# Mutating an antibody Fv against a peptidase M15B domain

The target is a peptidase M15B domain-containing protein from a Verrucomicrobiota bacterium.

Target sequence: MSQAKYDERTEQHIASLQPDFADRVRQWLAECRQQGLNPYIHFGSRSIEEQRKLRQKFLAGGPKAVDPERSYHCYGRAFDWVNITDADGGDAGLAWDDDKTYAKGTHIGAQFQIVGIGSGDNDHLQDARFGTFADLPRSEFGSFPA

Starting Fv, numbered sequentially along each chain: VH: QVQLQQSGAELVRPGTSVKISCKASGYDFILRQMGWVKQRPGHGLEWIGDILPLKDNTNYNEKFKGKATLTADTSSSTAYMQLSSLTSEDSAVYFCATGNPLGSYWGQGTTLTVSS VL: DIQMTQSSSSFSVSLGDRTTITCKASEDIFPSVAWFQQKPGNAPRLLISGASRLQTGVPSRFSGSGSGKDYTLSITSLQTEDVATYYCQQQFLSPLTFGGGTKLEIK

A model of the two together, with the target as the first chain:
């Protein structure tokens, strides 16, 4: 995949977020680039139905997943990212296993009220303005741009 | 409100194992990292390790590899730390901690005494 | 594992004075440092995260700074309630190791 294609997908995922959070994510992205990172945002908002399917798989013995009401992705308040090291290198050009790079992105996020959930889900960042799922506005549940 | 409630004090013999629990409430347990900390009397804090229940991902301080085992039970929102092959050096207060930033919330501590 | 070193184990300082506590990392931790206060019989209390970000409810006389491997916690206009042990912790890479602690006493 080319740098232009990564940029297109990154913008699509940012555009799916709540507008105020999307603005802070763009600031985070710009600051990451200023500091020598090249983030690719590979996921943004998730529909209630998509999260419900993940939850059903978990209840049937699959990978752990929370109820949709507890997922910041379902409110347009979370995104997943990975650093591009070689835009022409396909999956091998993405730093999926680079803990230091993820830690840098998370640290940069603090300036823009963006926070991670800990090692083990390093690519996930979410809106720090909401400390728990209970603080998320109900009106945003399943209701986010495109 | 976030609360971490730890199991009670333990008095055990050398060579045995113990399992200390930390029950979480007021947040989604699966989506937040839990850390464990040791403090011997008159000594500093030592980070034992951490677990993210979502992925069962664990990281251990090298000093505690083979000594401590961290697990999480999502059905009960409870984190566990098992300490094996106990010696007098394991006598300490043990804390669980969580939050963003990590360390914003702490359990009350569990005193472990290893005595012959 | 990343090691954190607090070279001073204790200080005695006068009320109202400024003091600093230092912490050195074994590698660059990209200012991912937390500072904790602990009084006997209590769990630690988080004061500062990200090297300089003061936590809610922490008095403004506390501040933090540093970059790379070298970090400081500063306390201005020292008060009696500041008698405690202070720990740095790197929060850059798991496991999140602590420094050895610095006990602060008032003359």
């Amino acid at each position: 995949m080319s740098q232009a294609k990564y940029d297109e997908r990154t913008e699509q995922h940012i555009a799916s977020l709540q507008p105020d959070f999307a603005d802070r994510v763009r600031q985070w992205l710009a600051e990451c680039r200023q500091q020598g990172l090249n983030p690719y945002i590979h996921f943004g908002s998730r529909s209630i139905e998509e999260q419900r399917k993940l939850r059903q798989k978990f209840l049937a013995g699959g990978p752990k997943a929370v109820d949709p009401e507890r997922s910041y992705h379902c409110y347009g308040r979370a995104f997943d990212w990975v650093n591009i090291t070689d835009a022409d290198g396909g999956d091998a050009g993405l730093a999926w296993d680079d803990d230091k790079t993820y830690a840098k992105g998370t640290h940069i996020g603090a300036q823009f009220q963006i926070v991670g959930i800990g090692s083990g889900d390093n690519d996930h960042l979410q809106d720090a303005r909401f400390g728990t799922f209970a603080d998320l506005p109900r009106s945003e549940f399943g209701s986010f741009p495109a | 409100q976030v609360q971490l409630q730890q199991s009670g004090a333990e008095l055990v013999r050398p060579g045995t194992s113990v399992k200390i629990s930390c029950k979480a409430s007021g947040y989604d347990f699966i989506l937040r990292q839990m850390g464990w900390v040791k403090q011997r009397p008159g000594h500093g804090l030592e980070w034992i390790g951490d677990i993210l229940p979502l992925k069962d991902n664990t990281n251990y301080n090298e000093k505690f590899k083979g000594k401590a085992t961290l697990t999480a039970d999502t059905s009960s929102s409870t984190a566990y730390m098992q300490l094996s092959s106990l010696t007098s050096e394991d006598s300490a207060v043990y804390f669980c901690a969580t939050g963003n930033p990590l360390g914003s919330y702490w359990g009350q501590g569990t005193t472990l005494t290893v005595s012959s | 594992d990343i090691q954190m070193t607090q070279s001073s184990s204790s200080f005695s300082v006068s009320l109202g004075d400024r003091t600093t506590i230092t912490c050195k990392a074994s590698e660059d931790i990209f200012p991912s440092v937390a500072w904790f206060q602990q009084k006997p019989g209590n769990a630690p209390r988080l004061l500062i995260s990200g090297a300089s970000r003061l936590q809610t409810g922490v008095p403004s006389r506390f501040s933090g700074s540093g970059s790379g491997k070298d970090y400081t916690l500063s306390i201005t206009s020292l008060q009696t309630e500041d008698v405690a042990t202070y720990y740095c912790q790197q929060q850059f890479l798991s496991p999140l190791t602590f420094g050895g602690g610095t006990k602060l006493e008032i003359k």

Every structure and binding outcome here is a prediction, with no laboratory measurement behind it.

## The edges of the site

The first candidate, H:D50P/L:R53I, scores below the starting design. (H: and L: mark the binder's heavy and light chains; unprefixed residues are the target's.) H:Asp50 in CDR-H2 only grazes Ser119, as does the proline, while L:Ile53 in CDR-L2 gives up the arginine's faint contact with Ala110. Elsewhere, H:Leu31 leaves Val66, H:Leu54 leaves Lys64, and H:Asn59 loses its hydrogen bond to Ser119. Proline may distort the heavy-chain loops, though either mutation could be responsible.

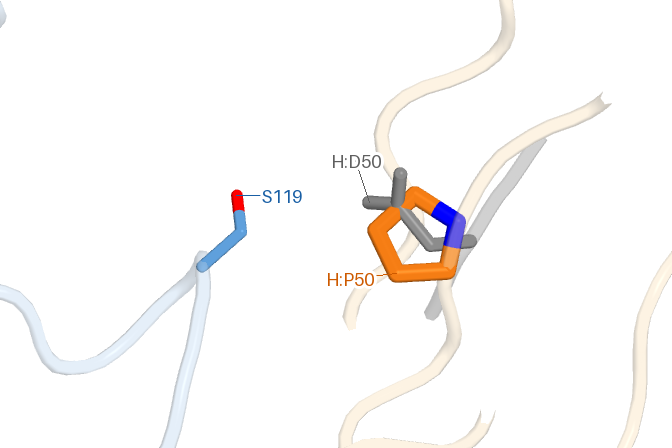
H:D50P beside Ser119, with the old side chain in gray, the new one in orange and target residues in blue. The close-ups each come from a single predicted structure, whose polar contacts are dashed; the discussion ignores those that don't recur across predictions.

## The light chain and the helix around Lys104

With H:I30F/L:F92K, predicted affinity falls sharply. H:Ile30 in CDR-H1 originally rests on Lys64 and Val66, and L:Phe92 in CDR-L3 lies against Lys100, Ala103 and Lys104. The candidate has no reliable pose, so its new contacts are unknown. A lysine placed among target lysines could be repelled, and the bulkier H:Phe30 may also fit poorly.

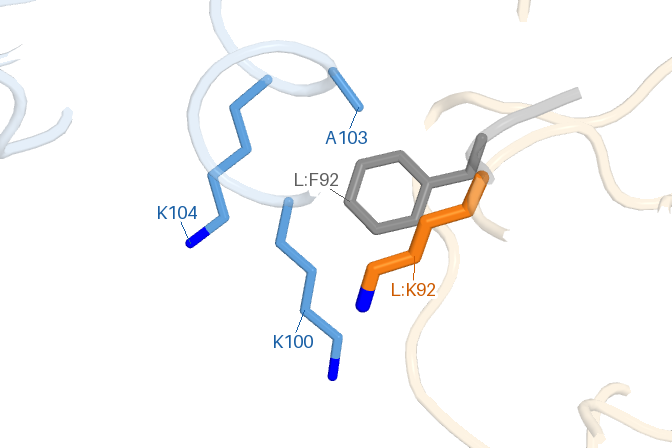
L:F92K laid onto the earlier design's pose, with Lys100, Ala103 and Lys104.

H:N100Y/L:F92M also scores far below the start. It replaces H:Asn100, which touches Val115 from CDR-H3, with a larger ring, and swaps the L:Phe92 ring for a flexible chain. Again the model cannot place the binder with confidence. Methionine adds no charge, so repulsion at position 92 cannot explain both results.

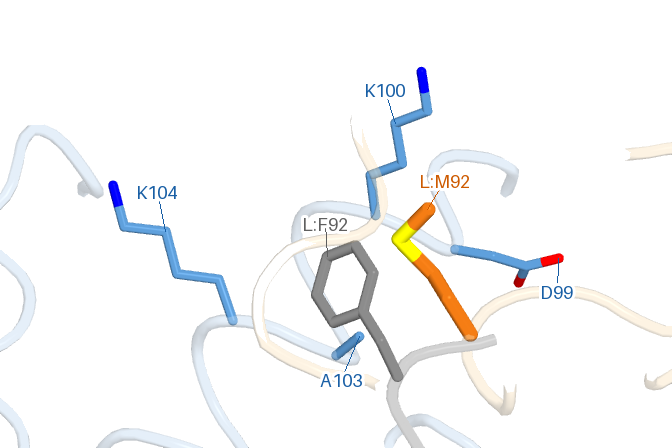
L:F92M with Asp99, Lys100, Ala103 and Lys104.

The CDR-L3 pair L:F92A/L:S94T is expected to hurt badly, and yields no dependable pose. L:Ser94 only brushes Ser119, whereas alanine at 92 removes a whole ring. Each Phe92 replacement comes with a second mutation, but together they suggest that a broad, flat side chain suits the hydrocarbon stems of Lys100 and Lys104.

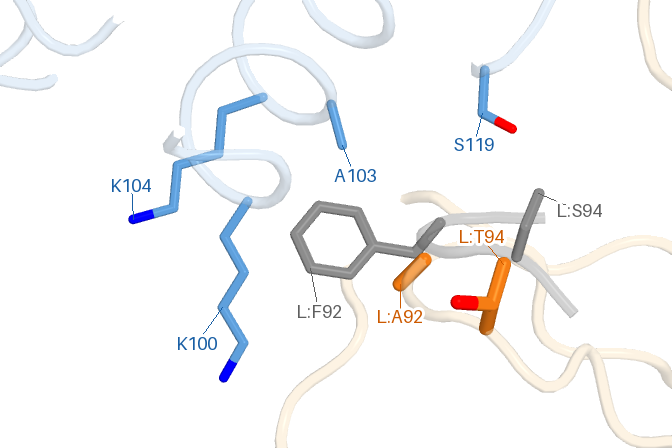
L:F92A/L:S94T laid onto the earlier design's pose, with Lys100, Ala103, Lys104 and Ser119.

L:F30D on its own sends predicted affinity steeply down. L:Phe30 in CDR-L1 covers Lys104, His107 and Ile108, and its backbone hydrogen-bonds to His107. With aspartate, no convincing pose remains. An acid near a lysine can look attractive, but this patch appears to need nonpolar coverage.

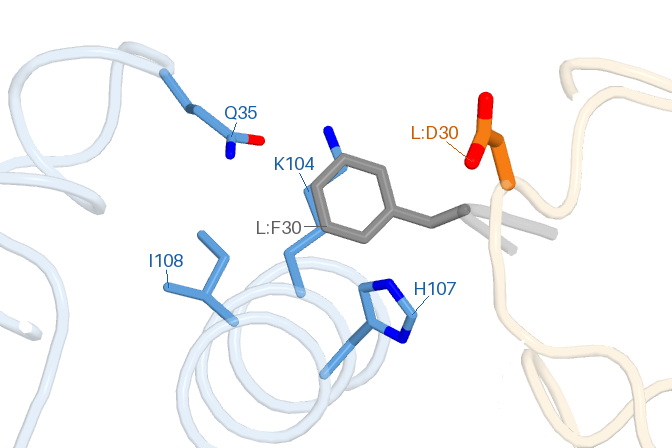
L:F30D laid onto the earlier design's pose, with Gln35, Lys104, His107 and Ile108.

H:M34L/L:S32A scores above the start and becomes the running best. Neither methionine nor leucine at H:34 makes steady contact with the target. In CDR-L1, L:Ser32 hydrogen-bonds to His107, while alanine only skims it. That bond seems dispensable, perhaps because a hydroxyl must shed water to form it. The contacts do not explain the gain, which could come from either mutation.

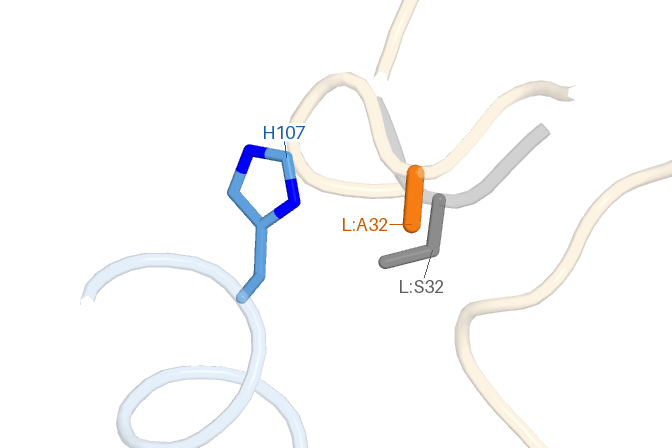
L:S32A beside His107.

## The heavy chain around Lys64 and Arg70

Predicted affinity rises again with H:I30L/H:L54I, and both mutations join the running best. Position 30 still sits against Val66, and position 54 in CDR-H2 against Lys64, while H:Lys55 loses its salt bridge to Asp121. Leucine and isoleucine differ only in branching, so a closer nonpolar fit is plausible, although the contacts show no clear cause.

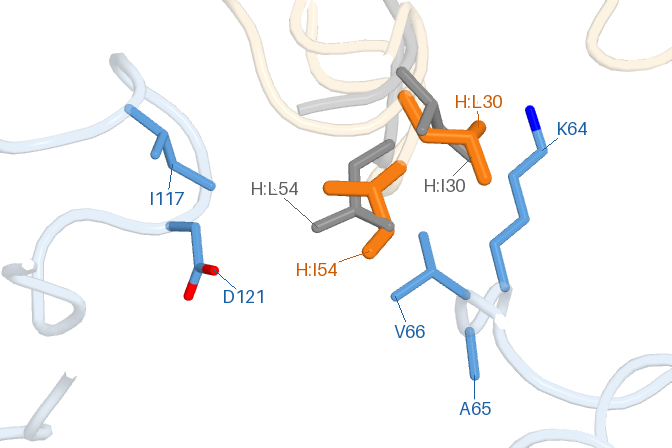
H:I30L/H:L54I with Lys64, Ala65, Val66, Ile117 and Asp121.

H:D28T is expected to hurt a great deal. In the running best, H:Asp28 in CDR-H1 forms a salt bridge with Arg70 and leans on Phe133. Threonine is similar in size but uncharged, and the candidate has no trustworthy pose.

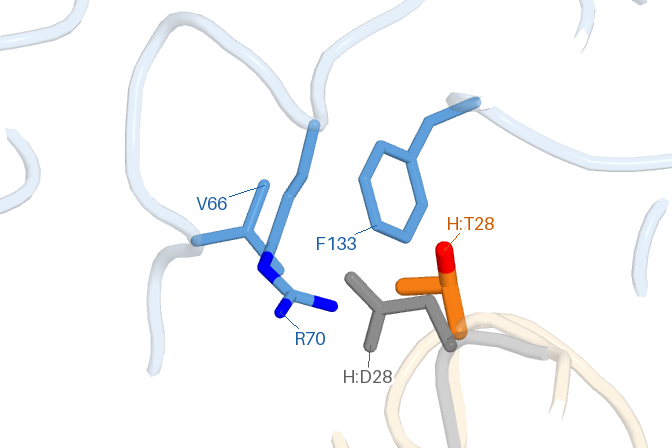
H:D28T laid onto the earlier design's pose, with Val66, Arg70 and Phe133.

For H:I54E/H:D56Y, predicted affinity falls a long way, and the binder's placement is uncertain. The running best holds Lys64 through nonpolar contact from H:Ile54 and a salt bridge from H:Asp56. This candidate effectively moves the acid to 54 and the nonpolar surface to 56. The arrangement seems to matter, though the two effects cannot be separated.

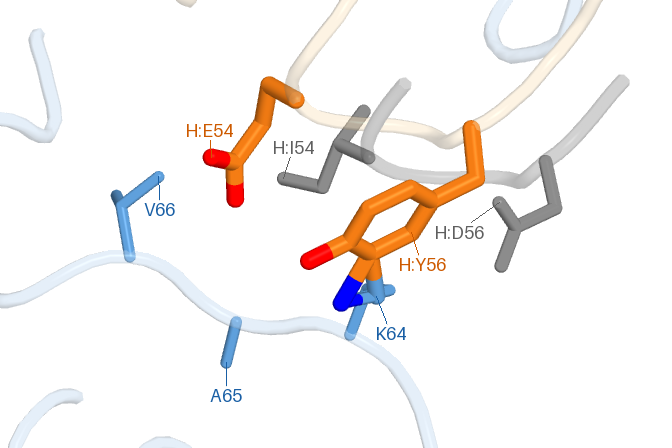
H:I54E/H:D56Y with Lys64, Ala65 and Val66.

H:D28S scores far below the running best, again without a reliable pose. Serine lacks threonine's branching, so crowding is an unlikely shared cause. Neither hydroxyl can offer Arg70 a negative charge.

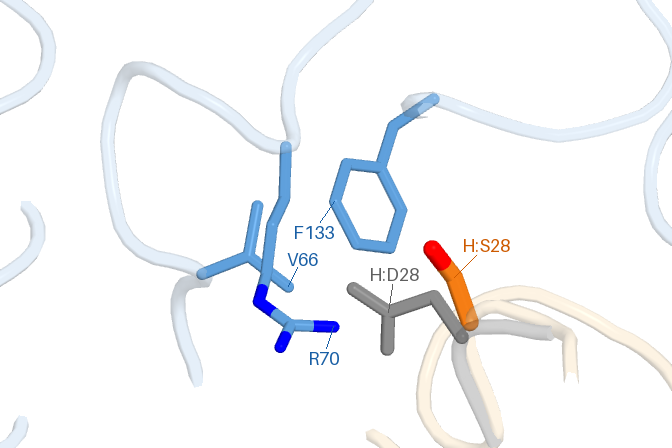
H:D28S laid onto the earlier design's pose, with Val66, Arg70 and Phe133.

A large fall in predicted affinity also follows H:D28Y/H:I54V. Tyrosine could in principle stack with Arg70 or Phe133, but no credible pose emerges. Valine offers Lys64 less surface than isoleucine and may add to the cost. Small or large, the neutral replacements all point to the value of the carboxylate at H:28.

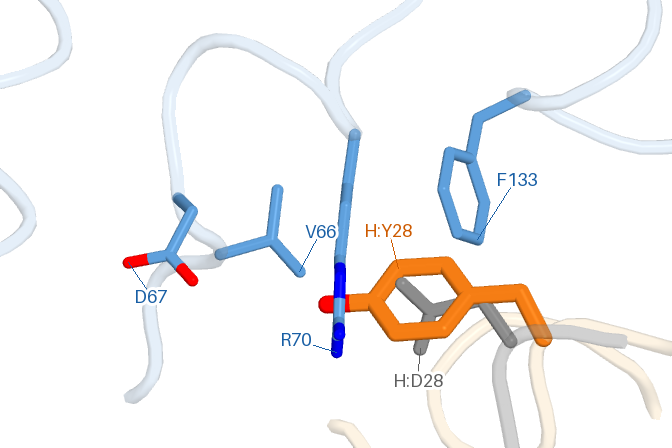
H:D28Y with Val66, Asp67, Arg70 and Phe133.

## CDR-H3 and the surrounding loops

H:G99Y is expected to help greatly and is carried into the running best. Neither glycine nor tyrosine at this CDR-H3 position touches the target steadily. Instead, H:Asp28 gains contact with Thr132 and a hydrogen bond to the Phe133 backbone, and H:Leu52 reaches Gly118, while L:Glu27 loses its salt bridge to Lys100. Tyrosine may stiffen the loop or fill space within the binder, helping to position the residues that do make contact.

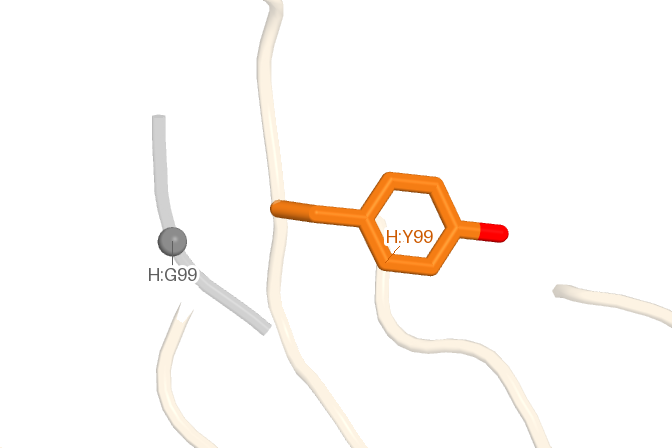
H:G99Y, with the old binder laid onto the new pose and no target residue close enough to draw.

H:L52F/L:F30N scores far below this running best. H:Leu52 in CDR-H2 follows the target loop from Ile117 to Gly120, but phenylalanine keeps only Ile117 and Gly120. L:Phe30 spans Gln35, Lys104, His107 and Ile108, whereas asparagine merely grazes Gln35. H:Pro53 and H:Asp56 also lose their bonds to Lys64, and H:Lys55 leaves Asp121. The new ring may lift CDR-H2 away, while the small polar asparagine leaves the helix uncovered; both could contribute.

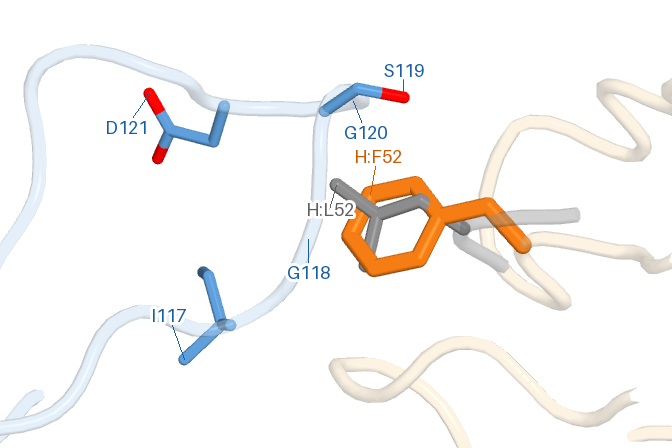
H:L52F with Ile117, Gly118, Ser119, Gly120 and Asp121.

With H:Y27W/L:F30I, predicted affinity falls, though less steeply. H:Trp27 in CDR-H1 settles against Thr132, which tyrosine hardly reaches. L:Ile30 keeps Lys104 and His107 and adds Ala103, but misses Gln35 and Ile108. Elsewhere, L:Pro31 gains His107 and H:Pro101 trades Thr106 for Ala110, while H:Leu31 loses Ile117 and H:Asn100 loses Val115. Isoleucine seems to preserve part of the ring's nonpolar role, although tryptophan's share in the outcome is unknown.

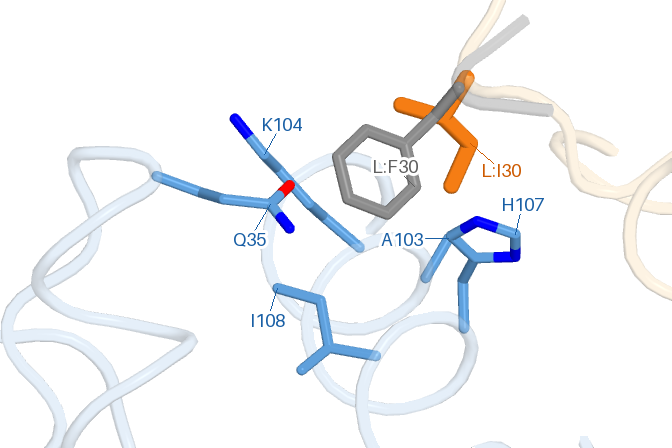
L:F30I with Gln35, Ala103, Lys104, His107 and Ile108.

## The whole interface

The best design overall carries H:I30L/H:M34L/H:L54I/H:G99Y/L:S32A. It scores far above the start, and its interface is predicted with confidence.

Final sequence: VH: QVQLQQSGAELVRPGTSVKISCKASGYDFLLRQLGWVKQRPGHGLEWIGDILPIKDNTNYNEKFKGKATLTADTSSSTAYMQLSSLTSEDSAVYFCATYNPLGSYWGQGTTLTVSS VL: DIQMTQSSSSFSVSLGDRTTITCKASEDIFPAVAWFQQKPGNAPRLLISGASRLQTGVPSRFSGSGSGKDYTLSITSLQTEDVATYYCQQQFLSPLTFGGGTKLEIK

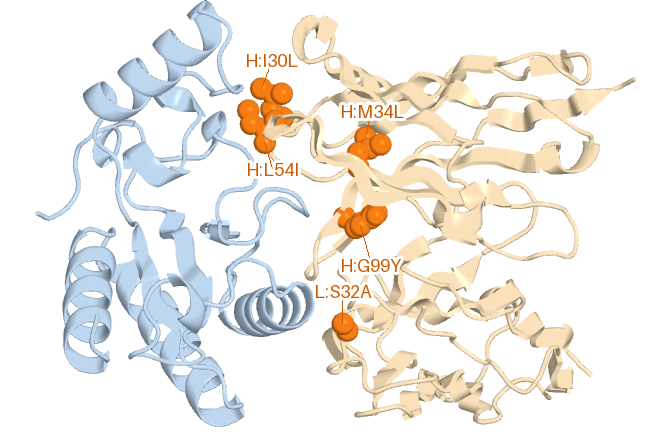
The final complex, with the target in pale blue, the binder in pale orange and side chains that differ from the start as orange spheres.

Against the helix running from Lys100 to Ile108, the predictions favor phenylalanines at L:30 and L:92. Small or charged replacements fare poorly, and no candidate with an aliphatic substitute matches the rings. Alanine is enough at L:32, beside His107.

On the heavy chain, they favor aspartate at H:28. It pairs with Arg70 in the earlier models and hydrogen-bonds to Thr132 and the Phe133 backbone in the final one. Lys64 appears to suit a branched nonpolar residue at H:54 together with an acid at H:56. Along the Ile117 to Gly120 loop, the best design keeps a compact leucine at H:52, a backbone hydrogen bond from H:Gln33 to Ile117, and hydrogen bonds from H:Asn57 and H:Asn59 to Ser119.

Behind these contacts, the predictions strongly prefer tyrosine to glycine at H:99, and they tolerate losing the salt bridges to Asp121 and Lys100. They argue against removing either light-chain ring or neutralizing H:Asp28 and, more tentatively, against putting proline at H:50 or a bulky ring at H:52.